User: Which surface does this minibinder cover on its target, an XRE family transcriptional regulator from Bacteroidales?

Target: MKFCDYIRQHRESLGLAQKELAEVLSVDVPMYSRYERGQRPLKEEHIPILASKLKVDCGELRKMWIADKVLSVVNEEEDASDILNIVAENINDGKKSDYGN

Starting binder: SEEKLLRIVDKLFEKFPDPKDQAWIFLNVFVPAVLNVGGLTKKEEKELKKIVDDFKKDYDNKKLSKEERLKKMKKHYYKLVKLASRLKKRKESQ

The predicted pose of the binder on its target:
């Protein structure tokens, strides 16, 4: 699941409008819509604010945000490593690695 | 290929300047990726363990500046990439 889809699903599950998320991030609604559609990457500073508003653990959300950025870099190299993609996607699906804290 | 993986490492060090983020990526993305390739000999398992142990030592070394710490950590990423590339080449030749 893409990071932007995870954010959208959590917002929808809480019954929140995009406007409410845009307000807490101090962006306009069109900009927030771009974040949710994956057309613009969320900034590091947004992660704690989103975690609070969406009632998700900030550390876990940050890990998913990192994994999403890693996937973006890997995909720039055209078939560079299926294995890196698989591991990063598992993190975004909430699967836990034995090696990490 | 090895060259593509090395470029990915370089890009990740540009995008994640915080050593804590680099440590997380190393341990939760790169190390698991090497294990996923599989086929490590016992010697290579010891090699992997040494790479990980040395990485943790450099990450934990508070006497290093941030820049020196990231530079040393990056070298361990390169060692992982080379091990992964060796494993992939061996599997492709079988």
């Amino acid at each position: 699941m893409k990071f932007c889809d995870y954010i959208r699903q959590h917002r929808e599950s809480l019954g929140l409008a995009q406007k409410e998320l845009a307000e807490v991030l101090s962006v306009d609604v069109p900009m927030y819509s771009r974040y949710e559609r994956g057309q613009r990457p969320l900034k590091e500073e947004h992660i704690p604010i989103l975690a609070s508003k969406l009632k998700v653990d900030c550390g876990e959300l940050r890990k998913m945000w990192i994994a999403d950025k890693v996937l973006s870099v890997v995909n720039e190299e055209e078939d560079a490593s299926d294995i890196l993609n698989i591991v990063a996607e598992n993190i975004n699906d909430g699967k836990k690695s034995d090696y990490g804290n | 290929s090895e060259e593509k993986l090395l470029r990915i490492v370089d890009k990740l060090f540009e995008k994640f300047p915080d050593p804590k983020d680099q440590a997380w990526i190393f341990l939760n993305v790169f190390v698991p990726a090497v294990l996923n390739v599989g086929g490590l000999t016992k010697k290579e398992e010891k090699e992997l363990k040494k790479i990980v142990d040395d990485f943790k030592k450099d990450y934990d070394n508070k006497k290093l500046s941030k820049e020196e710490r990231l530079k040393k950590m990056k070298k361990h990423y390169y060692k992982l990439v080379k091990l992964a590339s060796r494993l992939k080449k061996r599997k492709e030749s079988q």

Advisor: It covers the target's C-terminal helices, where I66, V70, V73, I83 and V87 form a hydrophobic surface bordered by charged R62, E76 and E77. All structures and outcomes here are computed predictions, with nothing measured in a lab.

User: The first round mutates the binder with D18Q/A33M/N36K. D18, in a loop, has no steady contact, while in helix 2, A33 rests on target I83 and N36 grazes it. Should I worry about binding?

Advisor: No, it is predicted to improve, making this the best design so far. The pose shifts, Q18 hydrogen-bonds to target E44, M33 covers target I83 and I86, and K36 also reaches I86. Longer side chains may bury more surface, though no single mutation can take the credit.

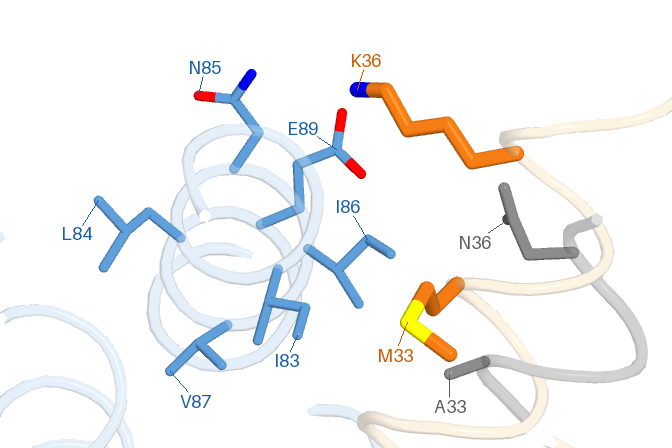
A33M and N36K near target I83, I86 and V87, with old side chains gray, new ones orange and target residues blue. In every panel, a dashed line is a polar contact in that particular model; some don't hold up in repeat predictions, and the text doesn't count them.

User: Does adding D21K/N28Y reduce affinity? In helix 2, D21 touches target I66 and forms a salt bridge with R62 near E44, and N28 has a backbone hydrogen bond with target N90.

Advisor: Yes, predicted affinity falls sharply, so both are dropped. No reliable pose emerges. Lysine may be repelled by target R62, but the tyrosine could also matter.

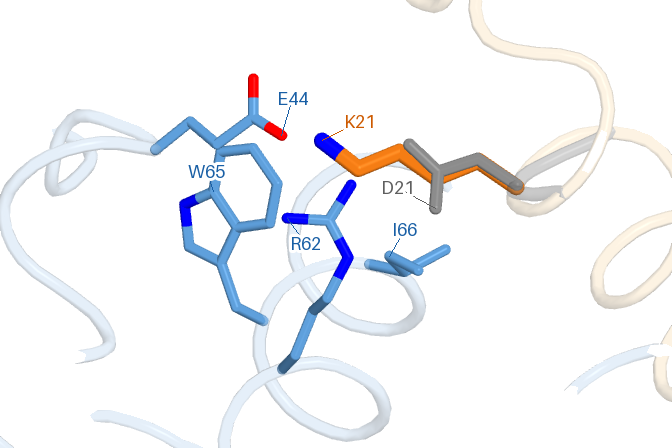
D21K laid onto the earlier pose, near target E44, R62 and I66.

User: Does K57V/D60M enhance binding? Neither helix 3 residue has a steady target contact.

Advisor: No, predicted binding weakens, and the pair is discarded. The new residues make no steady contact either, so direct contacts don't explain the loss.

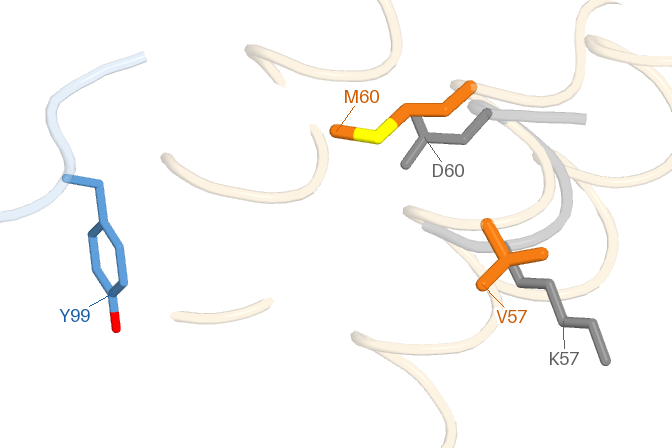
K57V and D60M, with target Y99.

User: What's the likely effect of L5S/V29A? L5 in helix 1 lies against target I83, and V29 in helix 2 against target V87.

Advisor: A predicted gain, and both are kept. The pose shifts. S5 hydrogen-bonds to target S81 and touches I83 and L84, while A29 meets target I91 and makes a backbone hydrogen bond with N90. Smaller side chains may let the helices settle closer, but their effects aren't separated.

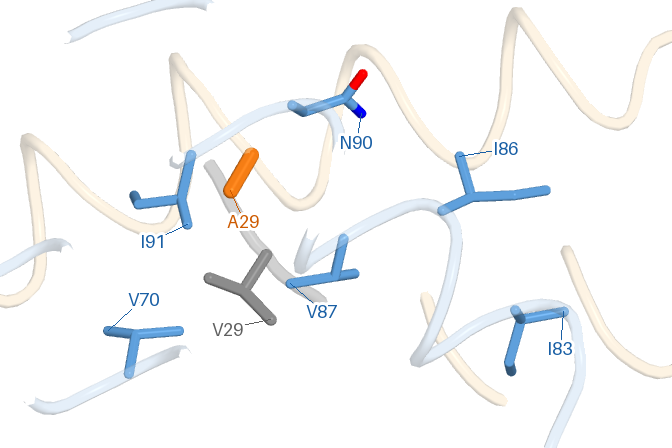
V29A near target V87, N90 and I91.

User: P32 in helix 2 only brushes target N90, and V81 in helix 4 only brushes target I83. Might P32Y/V81W wreck binding?

Advisor: Yes, binding is predicted to worsen greatly, and neither is kept. The binder can't be placed with confidence, perhaps because the added rings crowd the interface or losing proline reshapes helix 2.

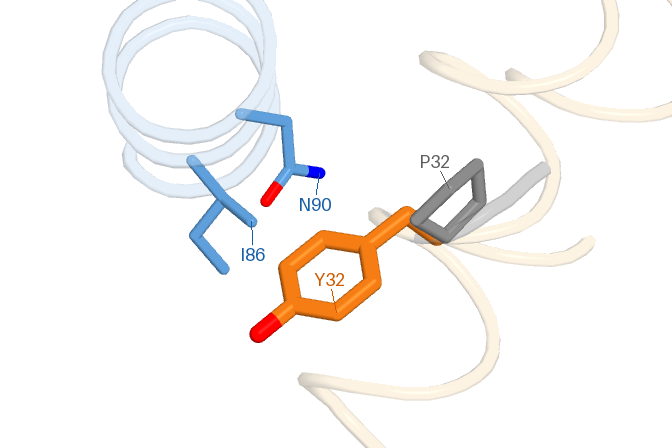
P32Y laid onto the earlier pose, near target I86 and N90.

User: Loop residue F16 sits against target I66, K69 and V70. Does F16M reduce affinity?

Advisor: No, computed affinity rises, and this becomes the best design so far. M16 keeps the same partners, and binder W24 gains contact with target A67. Flexible methionine probably fits this patch better than a rigid ring.

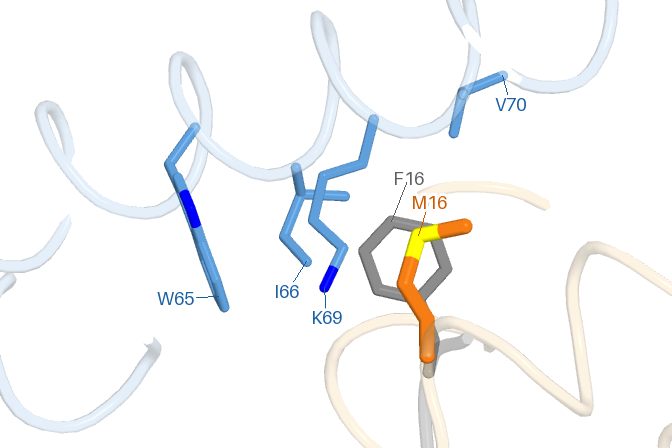
F16M beside target I66, K69 and V70.

User: Does reverting with S5L/M16F/M33A enhance binding? S5 bonds to target S81 and touches I83 and L84, M16 has the partners just named, and M33 now covers target I83, I86 and V87.

Advisor: No, predicted binding is far weaker, so the reversions are rejected. L5 retains only target L84, A33 loses target I83, and F16 keeps the same partners. The previous round implicates phenylalanine, and the lost contacts may add to the cost.

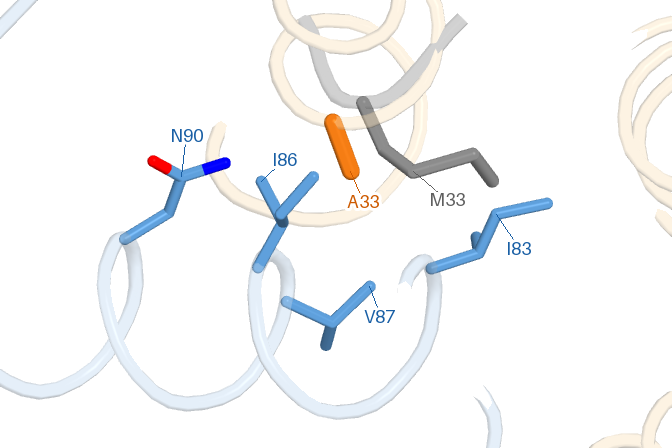
M33A near target I83, I86 and V87.

User: What should I expect from V81W/E92L in helix 4? V81 grazes target I83, and E92 lies near the like-charged target D82.

Advisor: A predicted loss, so neither stays. L92 has no steady contact. W81 reaches target A80 and L84, but binder S5 loses its hold on target S81, I83 and L84, suggesting that the ring displaces it.

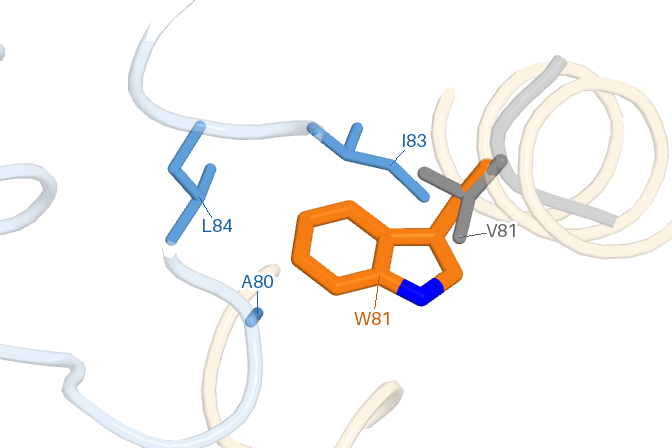
V81W near target A80, I83 and L84.

User: Should I worry about L27K/V81W, then? L27 in helix 2 has no lasting target contact, and V81 again just grazes target I83.

Advisor: No, predicted binding is about the same, and the best design so far stands. K27 finds no partner, W81 lies against target I83 and L84, and binder S5 again loses its contacts. Tryptophan seems to trade one interaction for another, so the previous loss may owe something to E92L.

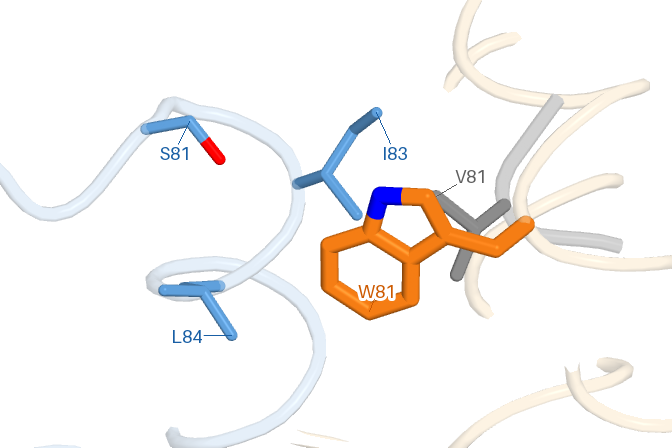
V81W near target S81, I83 and L84.

User: Does K20D/M33A reduce affinity? K20 in helix 2 touches target R62 despite their like charges, and M33 spans target I83, I86 and V87.

Advisor: Yes, modelled affinity decreases, and the pair is dropped. D20 makes no steady contact, even with a charge opposite to the arginine's. A33 keeps methionine's partners but presumably buries less of them. Either mutation could be responsible.

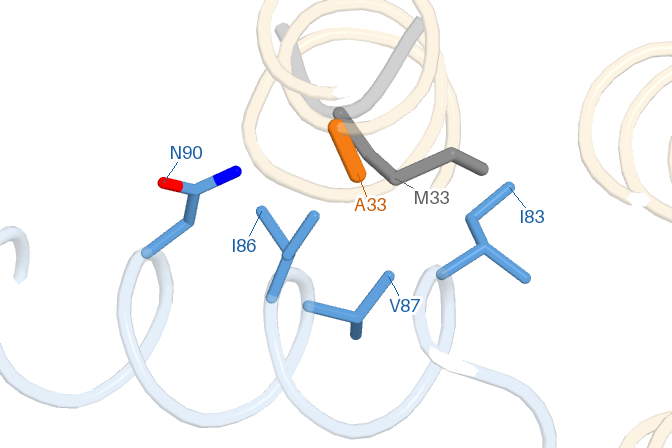
M33A beside target I83, I86 and V87.

User: Does Q18K/M33Y enhance binding? Q18 now only skims target E44 and R62, and M33 still spans target I83, I86 and V87.

Advisor: No, predicted binding drops steeply, and both are discarded. With no dependable pose, the cause is uncertain. Tyrosine may be too bulky, or lysine may be repelled by target R62.

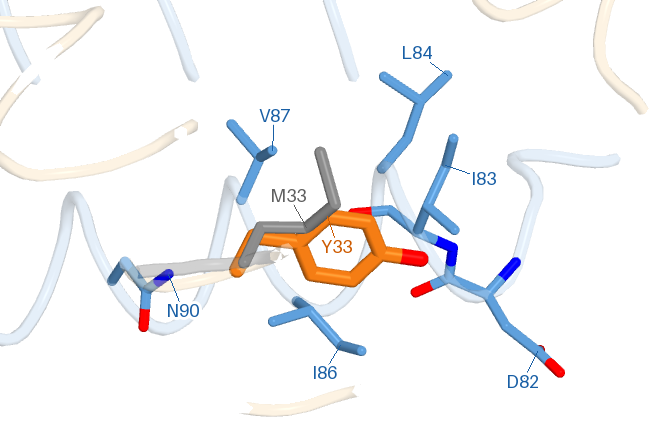
M33Y laid onto the earlier pose, near target I83, I86 and V87.

User: What's the likely effect of L6K? L6 in helix 1 has no steady target partner.

Advisor: No real change is predicted, and it isn't carried forward. K6 has no partner either, which probably explains the tolerance.

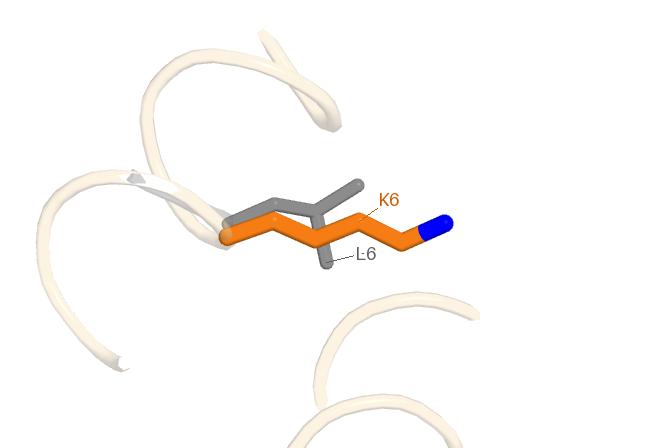
L6K, with no target residue close enough to draw.

User: M16 touches target I66, K69 and V70, and A29 meets target N90 and I91. Could M16F/A29L hurt?

Advisor: Yes, binding is predicted to be much worse, so M16 and A29 stay. Both new residues keep those partners and L29 adds target V70, but binder S5, I8 and K20 lose contact with target I83, V73 and R62, respectively. Leucine may wedge the helices apart, compounding the cost of phenylalanine.

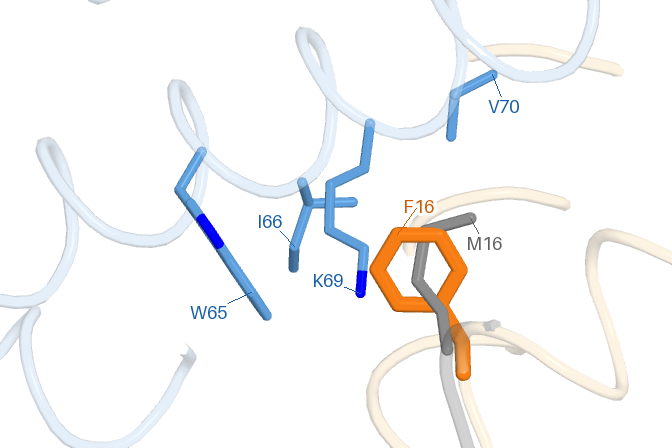
M16F beside target I66, K69 and V70.

User: Does D21R/N28M/K88L reduce affinity? D21 pairs with target R62, N28 brushes target N90, and K88 in helix 4 forms a salt bridge with target D82.

Advisor: Yes, expected affinity falls greatly, and none is kept. No trustworthy pose results. Removing the charge partners of target R62 and D82 is a plausible cause, though the mutations aren't separated.

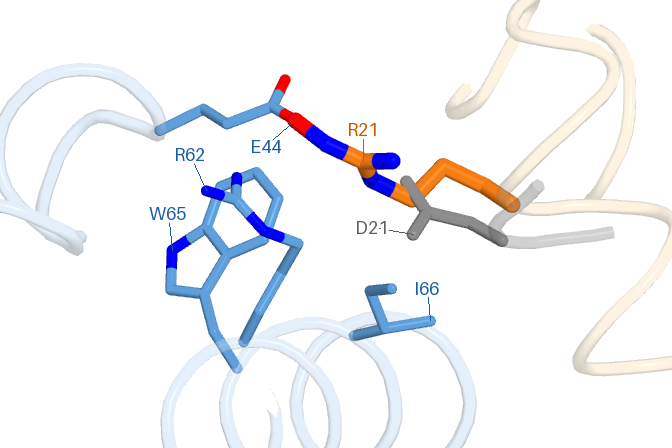
D21R near target E44, R62 and I66.

User: Does Q18D/K20D enhance binding? Q18 skims target E44 and R62, and K20 leans on that arginine.

Advisor: No, predicted binding is far poorer, and the pair is rejected. The pose is uncertain. More acids beside binder D21 might repel target E44 or unsettle the loop.

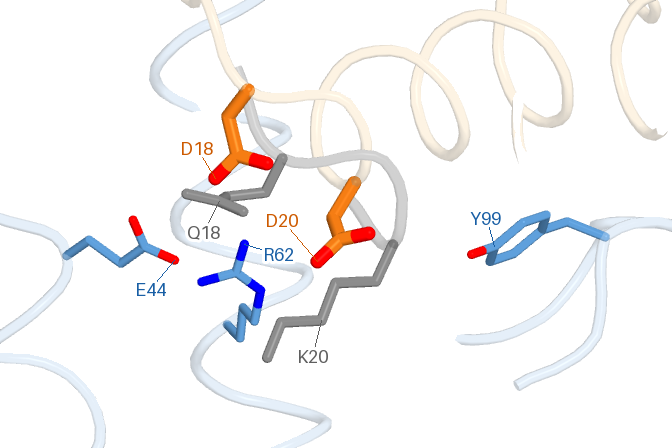
Q18D and K20D near target E44 and R62.

User: What would D21E/A29S/V81E do? D21 pairs with target R62, A29 meets target N90 and I91, and V81 grazes target I83.

Advisor: The prediction is a large loss, so all are dropped. There is no convincing pose to inspect. Glutamate may be too long at binder position 21, or S29 and E81 may bring polar groups against hydrophobic surface.

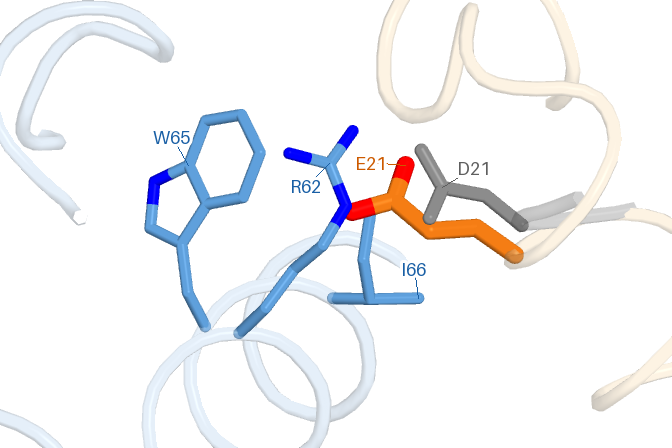
D21E laid onto the earlier pose, near target R62, W65 and I66.

User: Should I worry about M33W, which replaces the methionine on target I83, I86 and V87?

Advisor: Yes, predicted binding worsens severely, so methionine stays. This mutation alone leaves the binder without a reliable placement, suggesting that the patch can't accommodate a large ring.

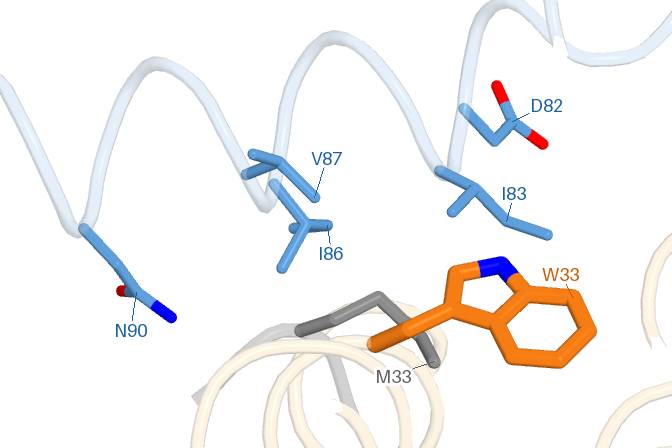
M33W near target I83, I86 and V87.

User: Which design is best overall?

Advisor: The one carrying L5S/F16M/D18Q/V29A/A33M/N36K. It is predicted to bind far better than the start, with a confidently modelled interface.

Final binder: SEEKSLRIVDKLFEKMPQPKDQAWIFLNAFVPMVLKVGGLTKKEEKELKKIVDDFKKDYDNKKLSKEERLKKMKKHYYKLVKLASRLKKRKESQ

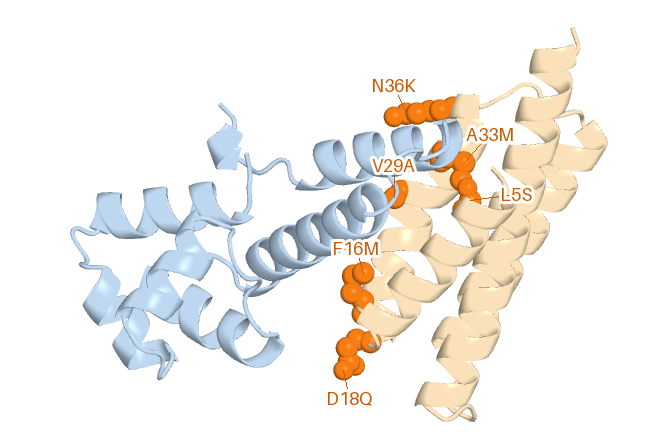
The final complex, with the target pale blue, the binder pale orange and side chains that differ from the start as orange spheres.

User: What does this target want from a binder?

Advisor: The predictions favor a hydrophobic core, with binder I8, L12, M16, W24 and I25 covering target I66, V70 and V73, and binder F30 and M33 covering the patch of target I83, I86 and V87. Flexible methionine has the clearest support, beating phenylalanine at binder position 16 and tryptophan at 33 in single mutations. Small, polar S5, small A29, neutral Q18 and long K36 are favored too, though only as parts of combinations.

Around that core, the favored design pairs binder K4, R7 and K11 with target D79, E77 and E76, binder D21 with target R62, and binder K88 with target D82.

On the binder, the predictions argue against aromatic rings at 16 and 33, and show no benefit from tryptophan at 81. Less certainly, since these mutations come with others, they disfavor replacing D21, enlarging A29, shrinking M33 or adding acids at 18 and 20.